# Mutating a minibinder against a Streptomyces anti-sigma factor antagonist

The target was an anti-sigma factor antagonist from Streptomyces.

Target sequence: MLSSPNEDRAVRISTRQERSALVLTVSGDLDIDSVAPLGLALTAAADDDSGPVVVDLSGVGFADSTTVNVLLQGHTALGDRLRLAAPSPFMRRLIDVIGLGSALPVLPTVDDAIDAVLPS

Starting binder sequence: SKNRREISRLYKEFVYLYQELGSEEYEEKADYIFLFLFSGNSTEEEEKKMIEYIKKLIEKAKKEIEEQ

Predicted complex (target, then binder):
Amino acid sequence: MLSSPNEDRAVRISTRQERSALVLTVSGDLDIDSVAPLGLALTAAADDDSGPVVVDLSGVGFADSTTVNVLLQGHTALGDRLRLAAPSPFMRRLIDVIGLGSALPVLPTVDDAIDAVLPS
Amino acid sequence: SKNRREISRLYKEFVYLYQELGSEEYEEKADYIFLFLFSGNSTEEEEKKMIEYIKKLIEKAKKEIEEQ
Repeated sequence: MLSSPNEDRAVRISTRQERSALVLTVSGDLDIDSVAPLGLALTAAADDDSGPVVVDLSGVGFADSTTVNVLLQGHTALGDRLRLAAPSPFMRRLIDVIGLGSALPVLPTVDDAIDAVLPS
Repeated sequence: SKNRREISRLYKEFVYLYQELGSEEYEEKADYIFLFLFSGNSTEEEEKKMIEYIKKLIEKAKKEIEEQ
């Protein structure tokens, strides 16, 4: 019953340029075994251009503390460039529990995150 | 550590179970486990106790699902 709906939850990360932003679209379950590609993508984004970097979380079904740590490390590297978009209700709760939203902007949609004007 | 990896695996299993139940009671318990892992500071004794705690939560959640 429970296991059958848990089909392939492999992590996929794709990138695209949309207007001024680099968009990292993430899907799957992010855990200690699968989070590293996200970290590498954020590091690569930080080595590049000065535009916004948006992480599209709409496809992420599960995340844990290792995901949060990778996002915080990404914020350290990217600063105001990094924005999170479209978190699931589960991801929203994790963000709220640790106060991640105080560190970096979380927007309801990718378009919102690309267009956001940040106060800093 | 080997224990913290086991806790992470059990946490994932518990999260999927409680999400299926939709129980607010279990949300707070999931938060507690998450914060334990997020802190990164734990003794082996604390980790072993956490493992047993999560196993009990999983067993309870599975029984509740079977009763639906």

Every structure and binding effect described here was computed rather than measured.

## Trial 1: L17Y

According to the prediction, the L17Y variant bound worse than its parent, the best design so far. In the binder's first helix, Leu17 rested against target Leu2, and the larger tyrosine did too. The contacts did not explain the loss, and leucine stayed.

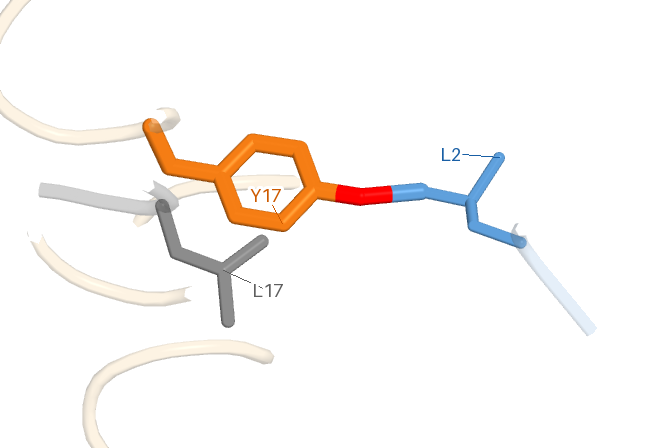
L17Y beside target Leu2, with the old side chain in gray, the new one in orange and the target in blue. Here and below, any dashes link polar atoms that lie close in one sampled model; the text goes by what most predictions agree on, which may be fewer bonds.

## Trial 2: F34W

In this binder, F34W sharply reduced predicted binding and was dropped. Phe34, in the second helix, nestled among target Asp64, Ser65, Val68, Leu94 and Ile98. With tryptophan, the binder could not be placed reliably on the target, perhaps because this largely hydrophobic site had no room for a double ring.

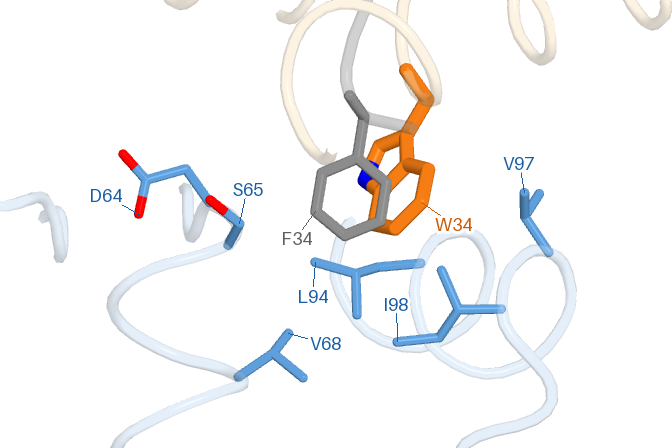
F34W with target Asp64, Ser65, Val68, Leu94, Val97 and Ile98.

## Trial 3: F38A

Incorporating F38A left computed affinity about the same. Phe38, a helical turn beyond Phe34, lay against target Ser65, Val68, Leu72 and Ile98, whereas alanine only grazed Ser65 and Ile98. The ring apparently offered little net benefit despite its contacts. With no gain from the mutation, the parent was unchanged.

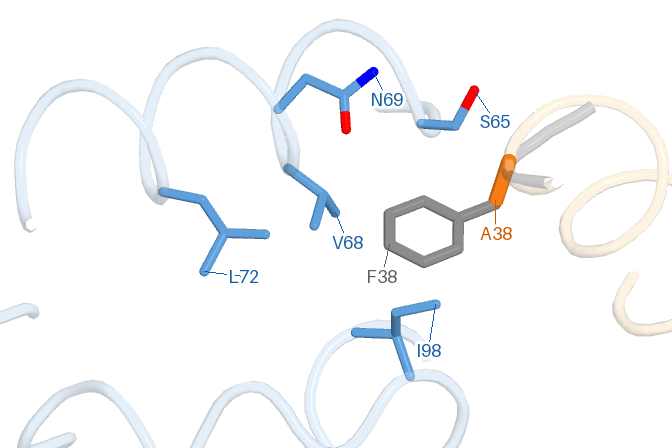
F38A with target Ser65, Val68, Asn69, Leu72 and Ile98.

## Trial 4: L17I

Next came L17I. It made little difference to predicted binding and was not kept. Isoleucine, which branches closer to the backbone, lost leucine's contact with target Leu2 and found no lasting replacement, suggesting that this contact was dispensable.

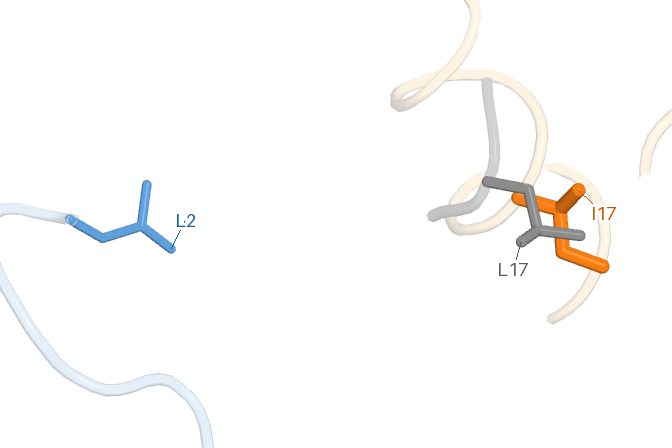
L17I with target Leu2.

## Trial 5: Y11R

According to the prediction, Y11R made the binder far worse at holding the target. Tyr11, in the first helix, leaned on target Phe62 and Asp64. Arginine merely brushed target Phe62, Ala63, Phe90 and Leu94. A flexible, charged chain was probably a poor substitute for a ring among these nonpolar groups, and tyrosine stayed.

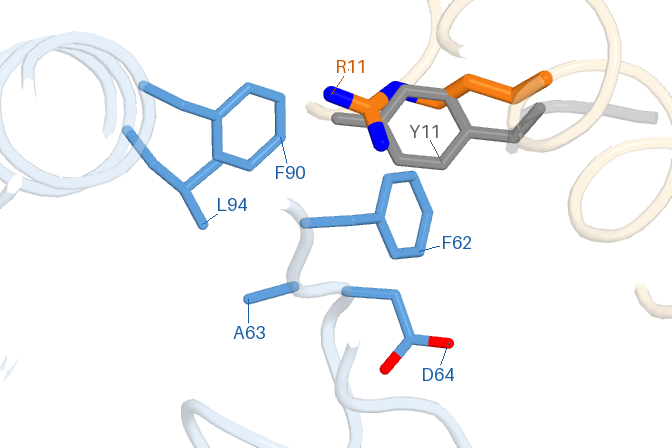
Y11R with target Phe62, Ala63, Asp64, Phe90 and Leu94.

## Trial 6: Y11F

For Y11F against this target, the prediction was unfavorable. Phenylalanine, which lacks only tyrosine's hydroxyl, still met target Phe62 but exchanged Asp64 for Phe90. The hydroxyl seemed useful, although no hydrogen bond to the target was identified for it. The mutation was discarded.

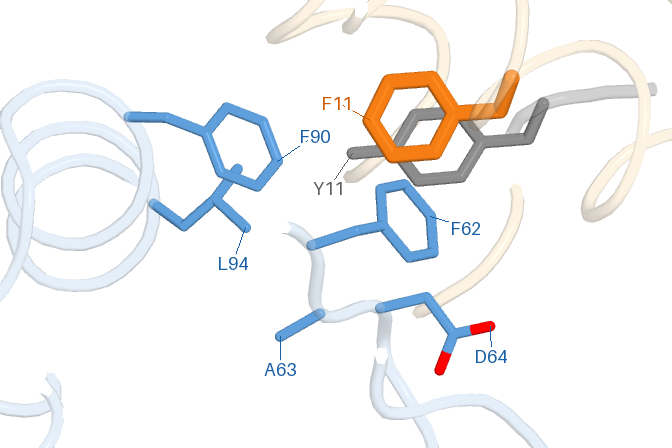
Y11F with target Phe62, Asp64 and Phe90.

## Trial 7: Y16R

The Y16R variant was predicted to bind worse than the parent and was set aside. Tyr16, in the first helix, packed against target Arg9, Asp29 and Phe62 and hydrogen-bonded to Asp29. Arginine offered only a salt bridge to Asp29. That charge pair apparently could not repay the lost packing and hydrogen bond.

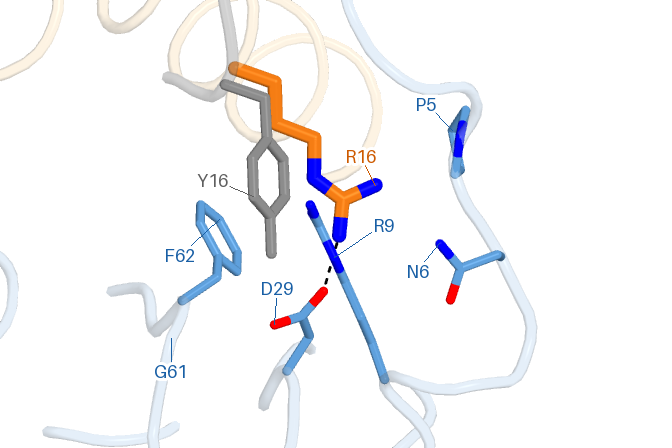
Y16R with target Arg9, Asp29 and Phe62.

## Trial 8: D31E

In this binder, D31E reduced modelled binding. The binder's Asp31, in the second helix, formed a salt bridge with target Arg93 and touched Val97. Glutamate preserved both and also lay against Arg93, so the contacts gave no clear reason for the loss. Its extra methylene may have been costly to hold in place. Aspartate stayed.

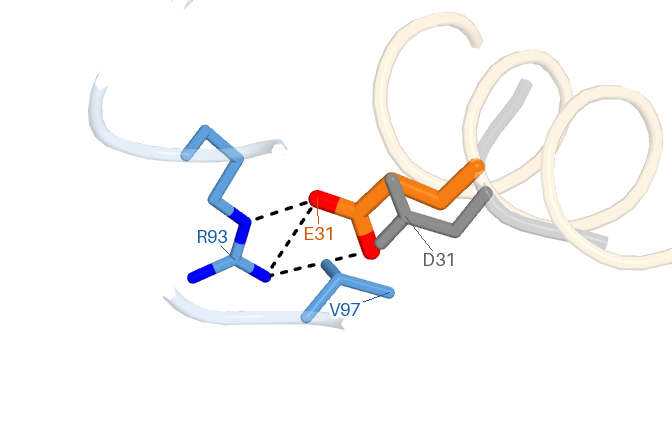
The binder's D31E with target Arg93 and Val97.

## Trial 9: I65V

Incorporating I65V did not appreciably alter predicted affinity. Neither isoleucine nor the smaller valine made sustained contact with the target from this position in the third helix, consistent with the neutral result. The parent kept Ile65.

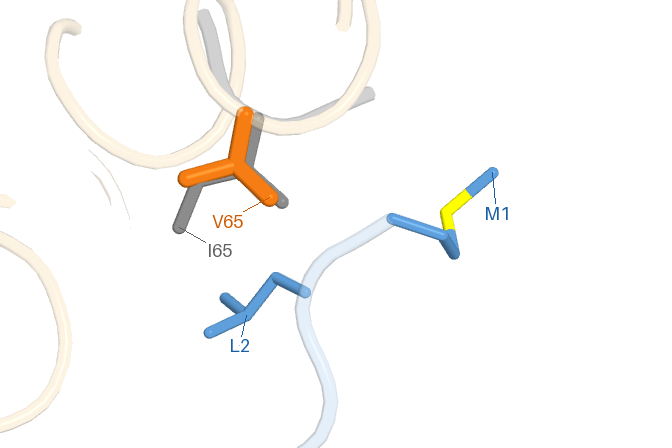
I65V with target Met1 and Leu2.

## Trial 10: L37S

Next came L37S. It helped predicted binding to the target. Leu37, in the second helix, only skimmed target Ser65, as did the new serine, so the contacts did not explain the gain. A small polar group may simply have suited this spot better than a bulky hydrophobic one. The variant became the parent.

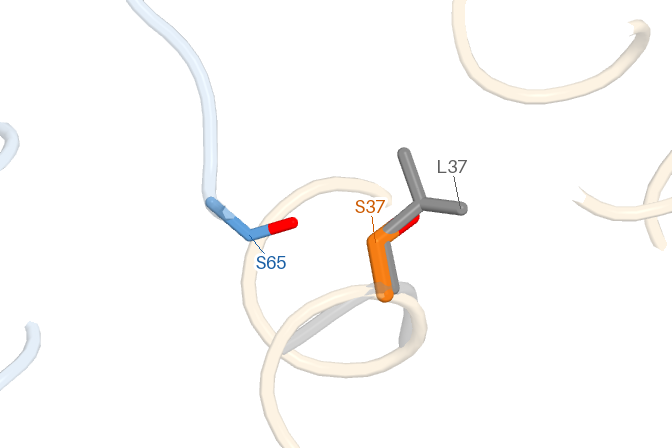
L37S with target Ser65.

## Trial 11: Y16D

According to the prediction, Y16D left the binder much less able to hold the target. Aspartate formed a salt bridge with target Arg9 but gave up tyrosine's packing and its hydrogen bond to target Asp29. Binder Lys12 now sat near the like-charged Arg9, while binder Arg5 and Asp31 lost their packing against target Ile32 and Arg93, respectively. As with Y16R, a salt bridge seemed a poor trade for the ring, and Tyr16 stayed.

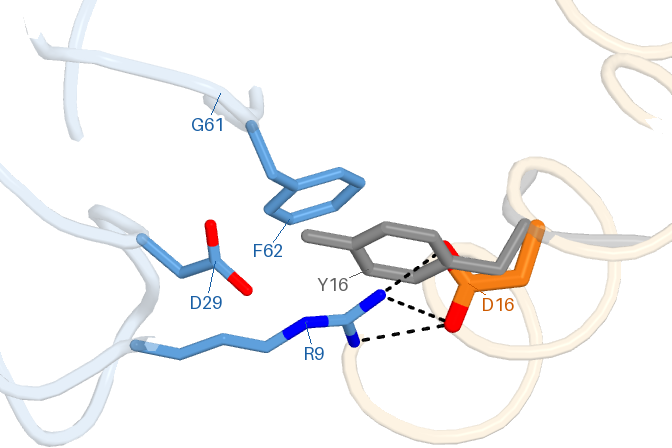
Y16D with target Arg9, Asp29, Gly61 and Phe62.

## Trial 12: Y11D

The computed effect of Y11D on binding was strongly unfavorable. Aspartate still reached target Phe62 but not Asp64. Packing was also lost between binder Asp31 and target Arg93, and between binder Phe34 and target Val97. Replacing the ring with a short acid appeared to unsettle the neighboring helix's fit as well, and the mutation was rejected.

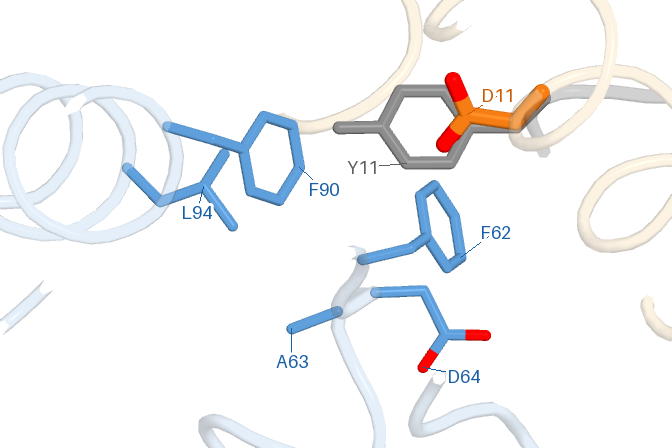
Y11D with target Phe62, Ala63, Asp64, Phe90 and Leu94.

## Trial 13: F34W

With L37S present, the F34W variant was predicted to bind far worse than the parent. Phe34 had contacted target Asp64, Ser65, Val68, Leu94, Val97 and Ile98, while tryptophan again yielded no trustworthy bound arrangement. The repeat supported a size limit without demonstrating a particular clash. Phenylalanine stayed.

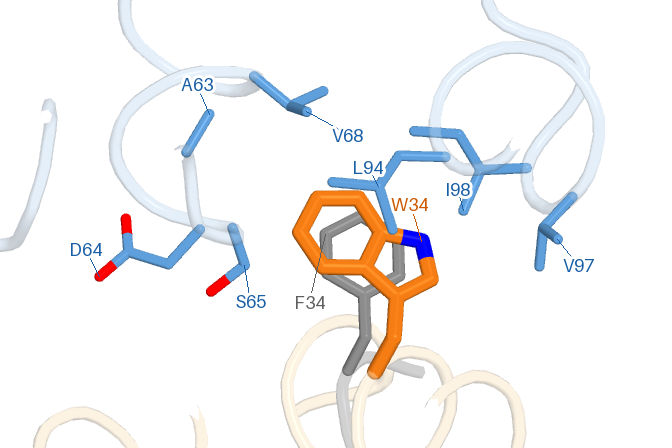
F34W with target Ala63, Asp64, Ser65, Val68, Leu94, Val97 and Ile98.

## Trial 14: Y11F

In the L37S binder, Y11F reduced predicted binding and was not retained. This time phenylalanine kept tyrosine's contacts with target Phe62 and Asp64. Losing Asp64, as in trial 6, therefore could not be the whole explanation, and the contacts left the hydroxyl's advantage unresolved.

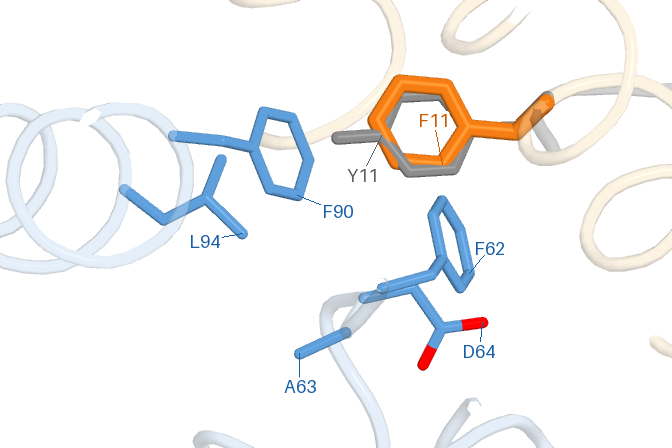
Y11F with target Phe62, Ala63, Asp64, Phe90 and Leu94.

## Trial 15: Y11W

Incorporating Y11W lowered expected affinity. Tryptophan retained target Phe62 and Asp64 and also reached Phe90 and Leu94. However, binder Tyr16 stopped packing against target Asp29 and Phe62, as did binder Asp31 against target Arg93, and binder Lys12 approached the positive target Arg9. The larger ring seemed to gain contacts at other residues' expense, and Tyr11 remained.

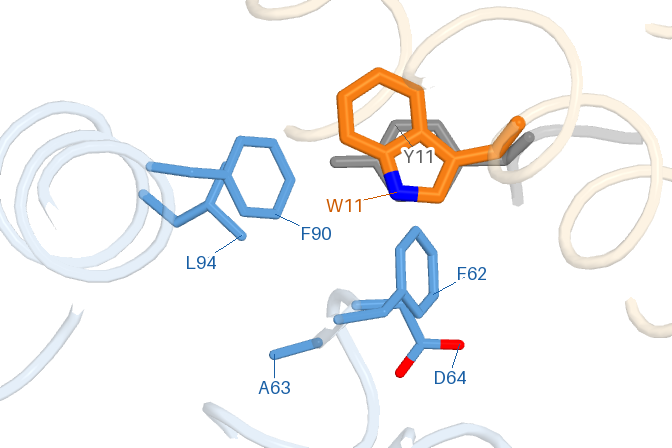
Y11W with target Phe62, Asp64, Phe90 and Leu94.

## Trial 16: S8Y

The next mutation was S8Y. It improved modelled binding. Ser8, in the first helix, had touched target Ile32 and hydrogen-bonded to Asp64. Tyrosine spread across target Ile32, Asp64 and Thr66 and hydrogen-bonded to Ser65, which also gained a hydrogen bond from binder Ser37. The ring probably helped by covering more surface while still offering a polar tip. S8Y/L37S became the parent.

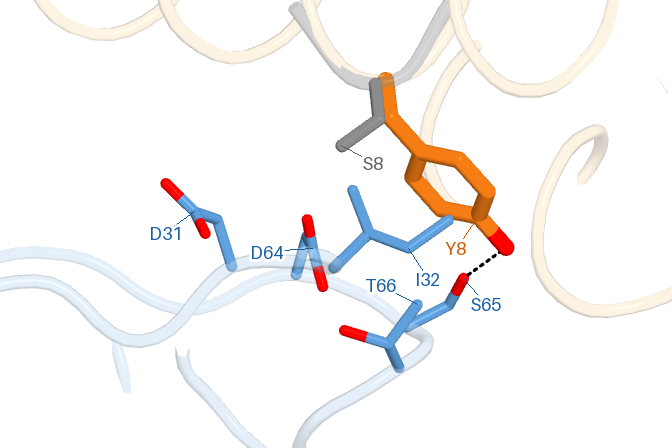
S8Y with target Asp31, Ile32, Asp64, Ser65 and Thr66.

## Trial 17: Y11E

According to the prediction, Y11E weakened the binder's hold on the target. Glutamate lost tyrosine's packing against target Phe62 and Asp64 and put a negative charge near that aspartate. Binder Tyr8 also lost its packing on Asp64, and neither it nor Ser37 still hydrogen-bonded to target Ser65. Repulsion and the missing ring plausibly both contributed. The parent was unchanged.

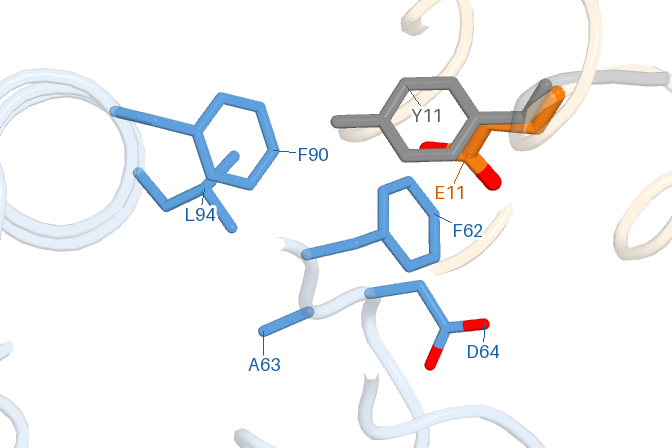
Y11E with target Phe62, Ala63, Asp64, Phe90 and Leu94.

## Trial 18: F38A

For F38A in the S8Y/L37S parent, the binding prediction was favorable, and the mutation was kept. Phe38 had rested against target Ser65, Asn69, Leu72 and Ile98, while alanine made only glancing contact with Ser65 and Ile98. Reduced contact did not itself explain the gain. Since F38A had been neutral in trial 3, its value apparently depended on the intervening mutations, perhaps because a smaller neighbor let binder Tyr8 and Ser37 settle around target Ser65.

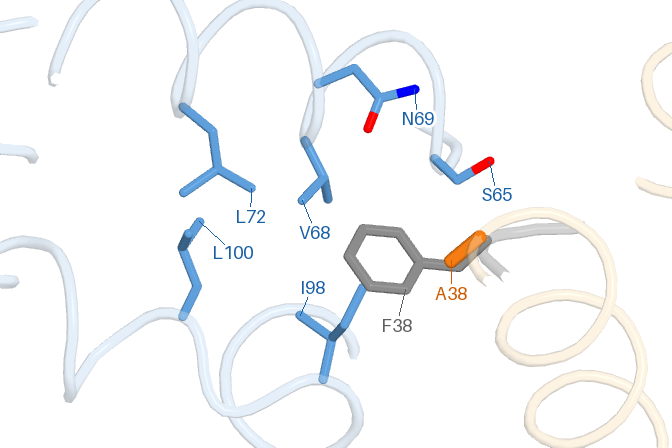
F38A with target Ser65, Val68, Asn69, Leu72, Ile98 and Leu100.

## The final design

The best design carried S8Y/L37S/F38A. It was predicted to bind far better than the starting binder, and its interface was modelled with confidence.

Final binder sequence: SKNRREIYRLYKEFVYLYQELGSEEYEEKADYIFLFSASGNSTEEEEKKMIEYIKKLIEKAKKEIEEQ

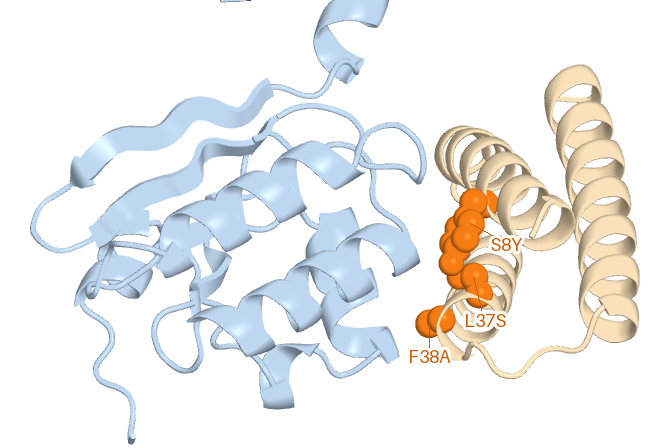
The final complex, with the target in pale blue, the binder in pale orange and the S8Y/L37S/F38A side chains as orange spheres.

## What this target wanted from a binder

On the binder's first helix, the predictions favored tyrosines, whose rings and polar tips seemed to suit a mixed surface. Tyr8 covered target Ile32, Asp64 and Thr66, Tyr11 met target Phe62 and Asp64, and Tyr16 engaged target Arg9, Asp29 and Phe62. Binder Arg5 paired with target Asp33, binder Lys12 with target Asp29 and Asp31, and binder Val15 lay against target Phe62 and Phe90, though these positions were never varied.

On the second helix, the predictions favored phenylalanine at 34, against target Val68, Leu94, Val97 and Ile98, and the shorter acid, aspartate, at 31, opposite target Arg93. Binder Glu27 and Leu35, both untested, added a salt bridge to Arg93 and packing on Val97, respectively. Small side chains were preferred near target Ser65: serine at 37 and, once Tyr8 and Ser37 were present, alanine at 38.

The predictions argued against tryptophan at 11 or 34, tyrosine at 17, removing the Tyr11 hydroxyl, and replacing Tyr11 or Tyr16 with a charged residue, even one that formed a new salt bridge.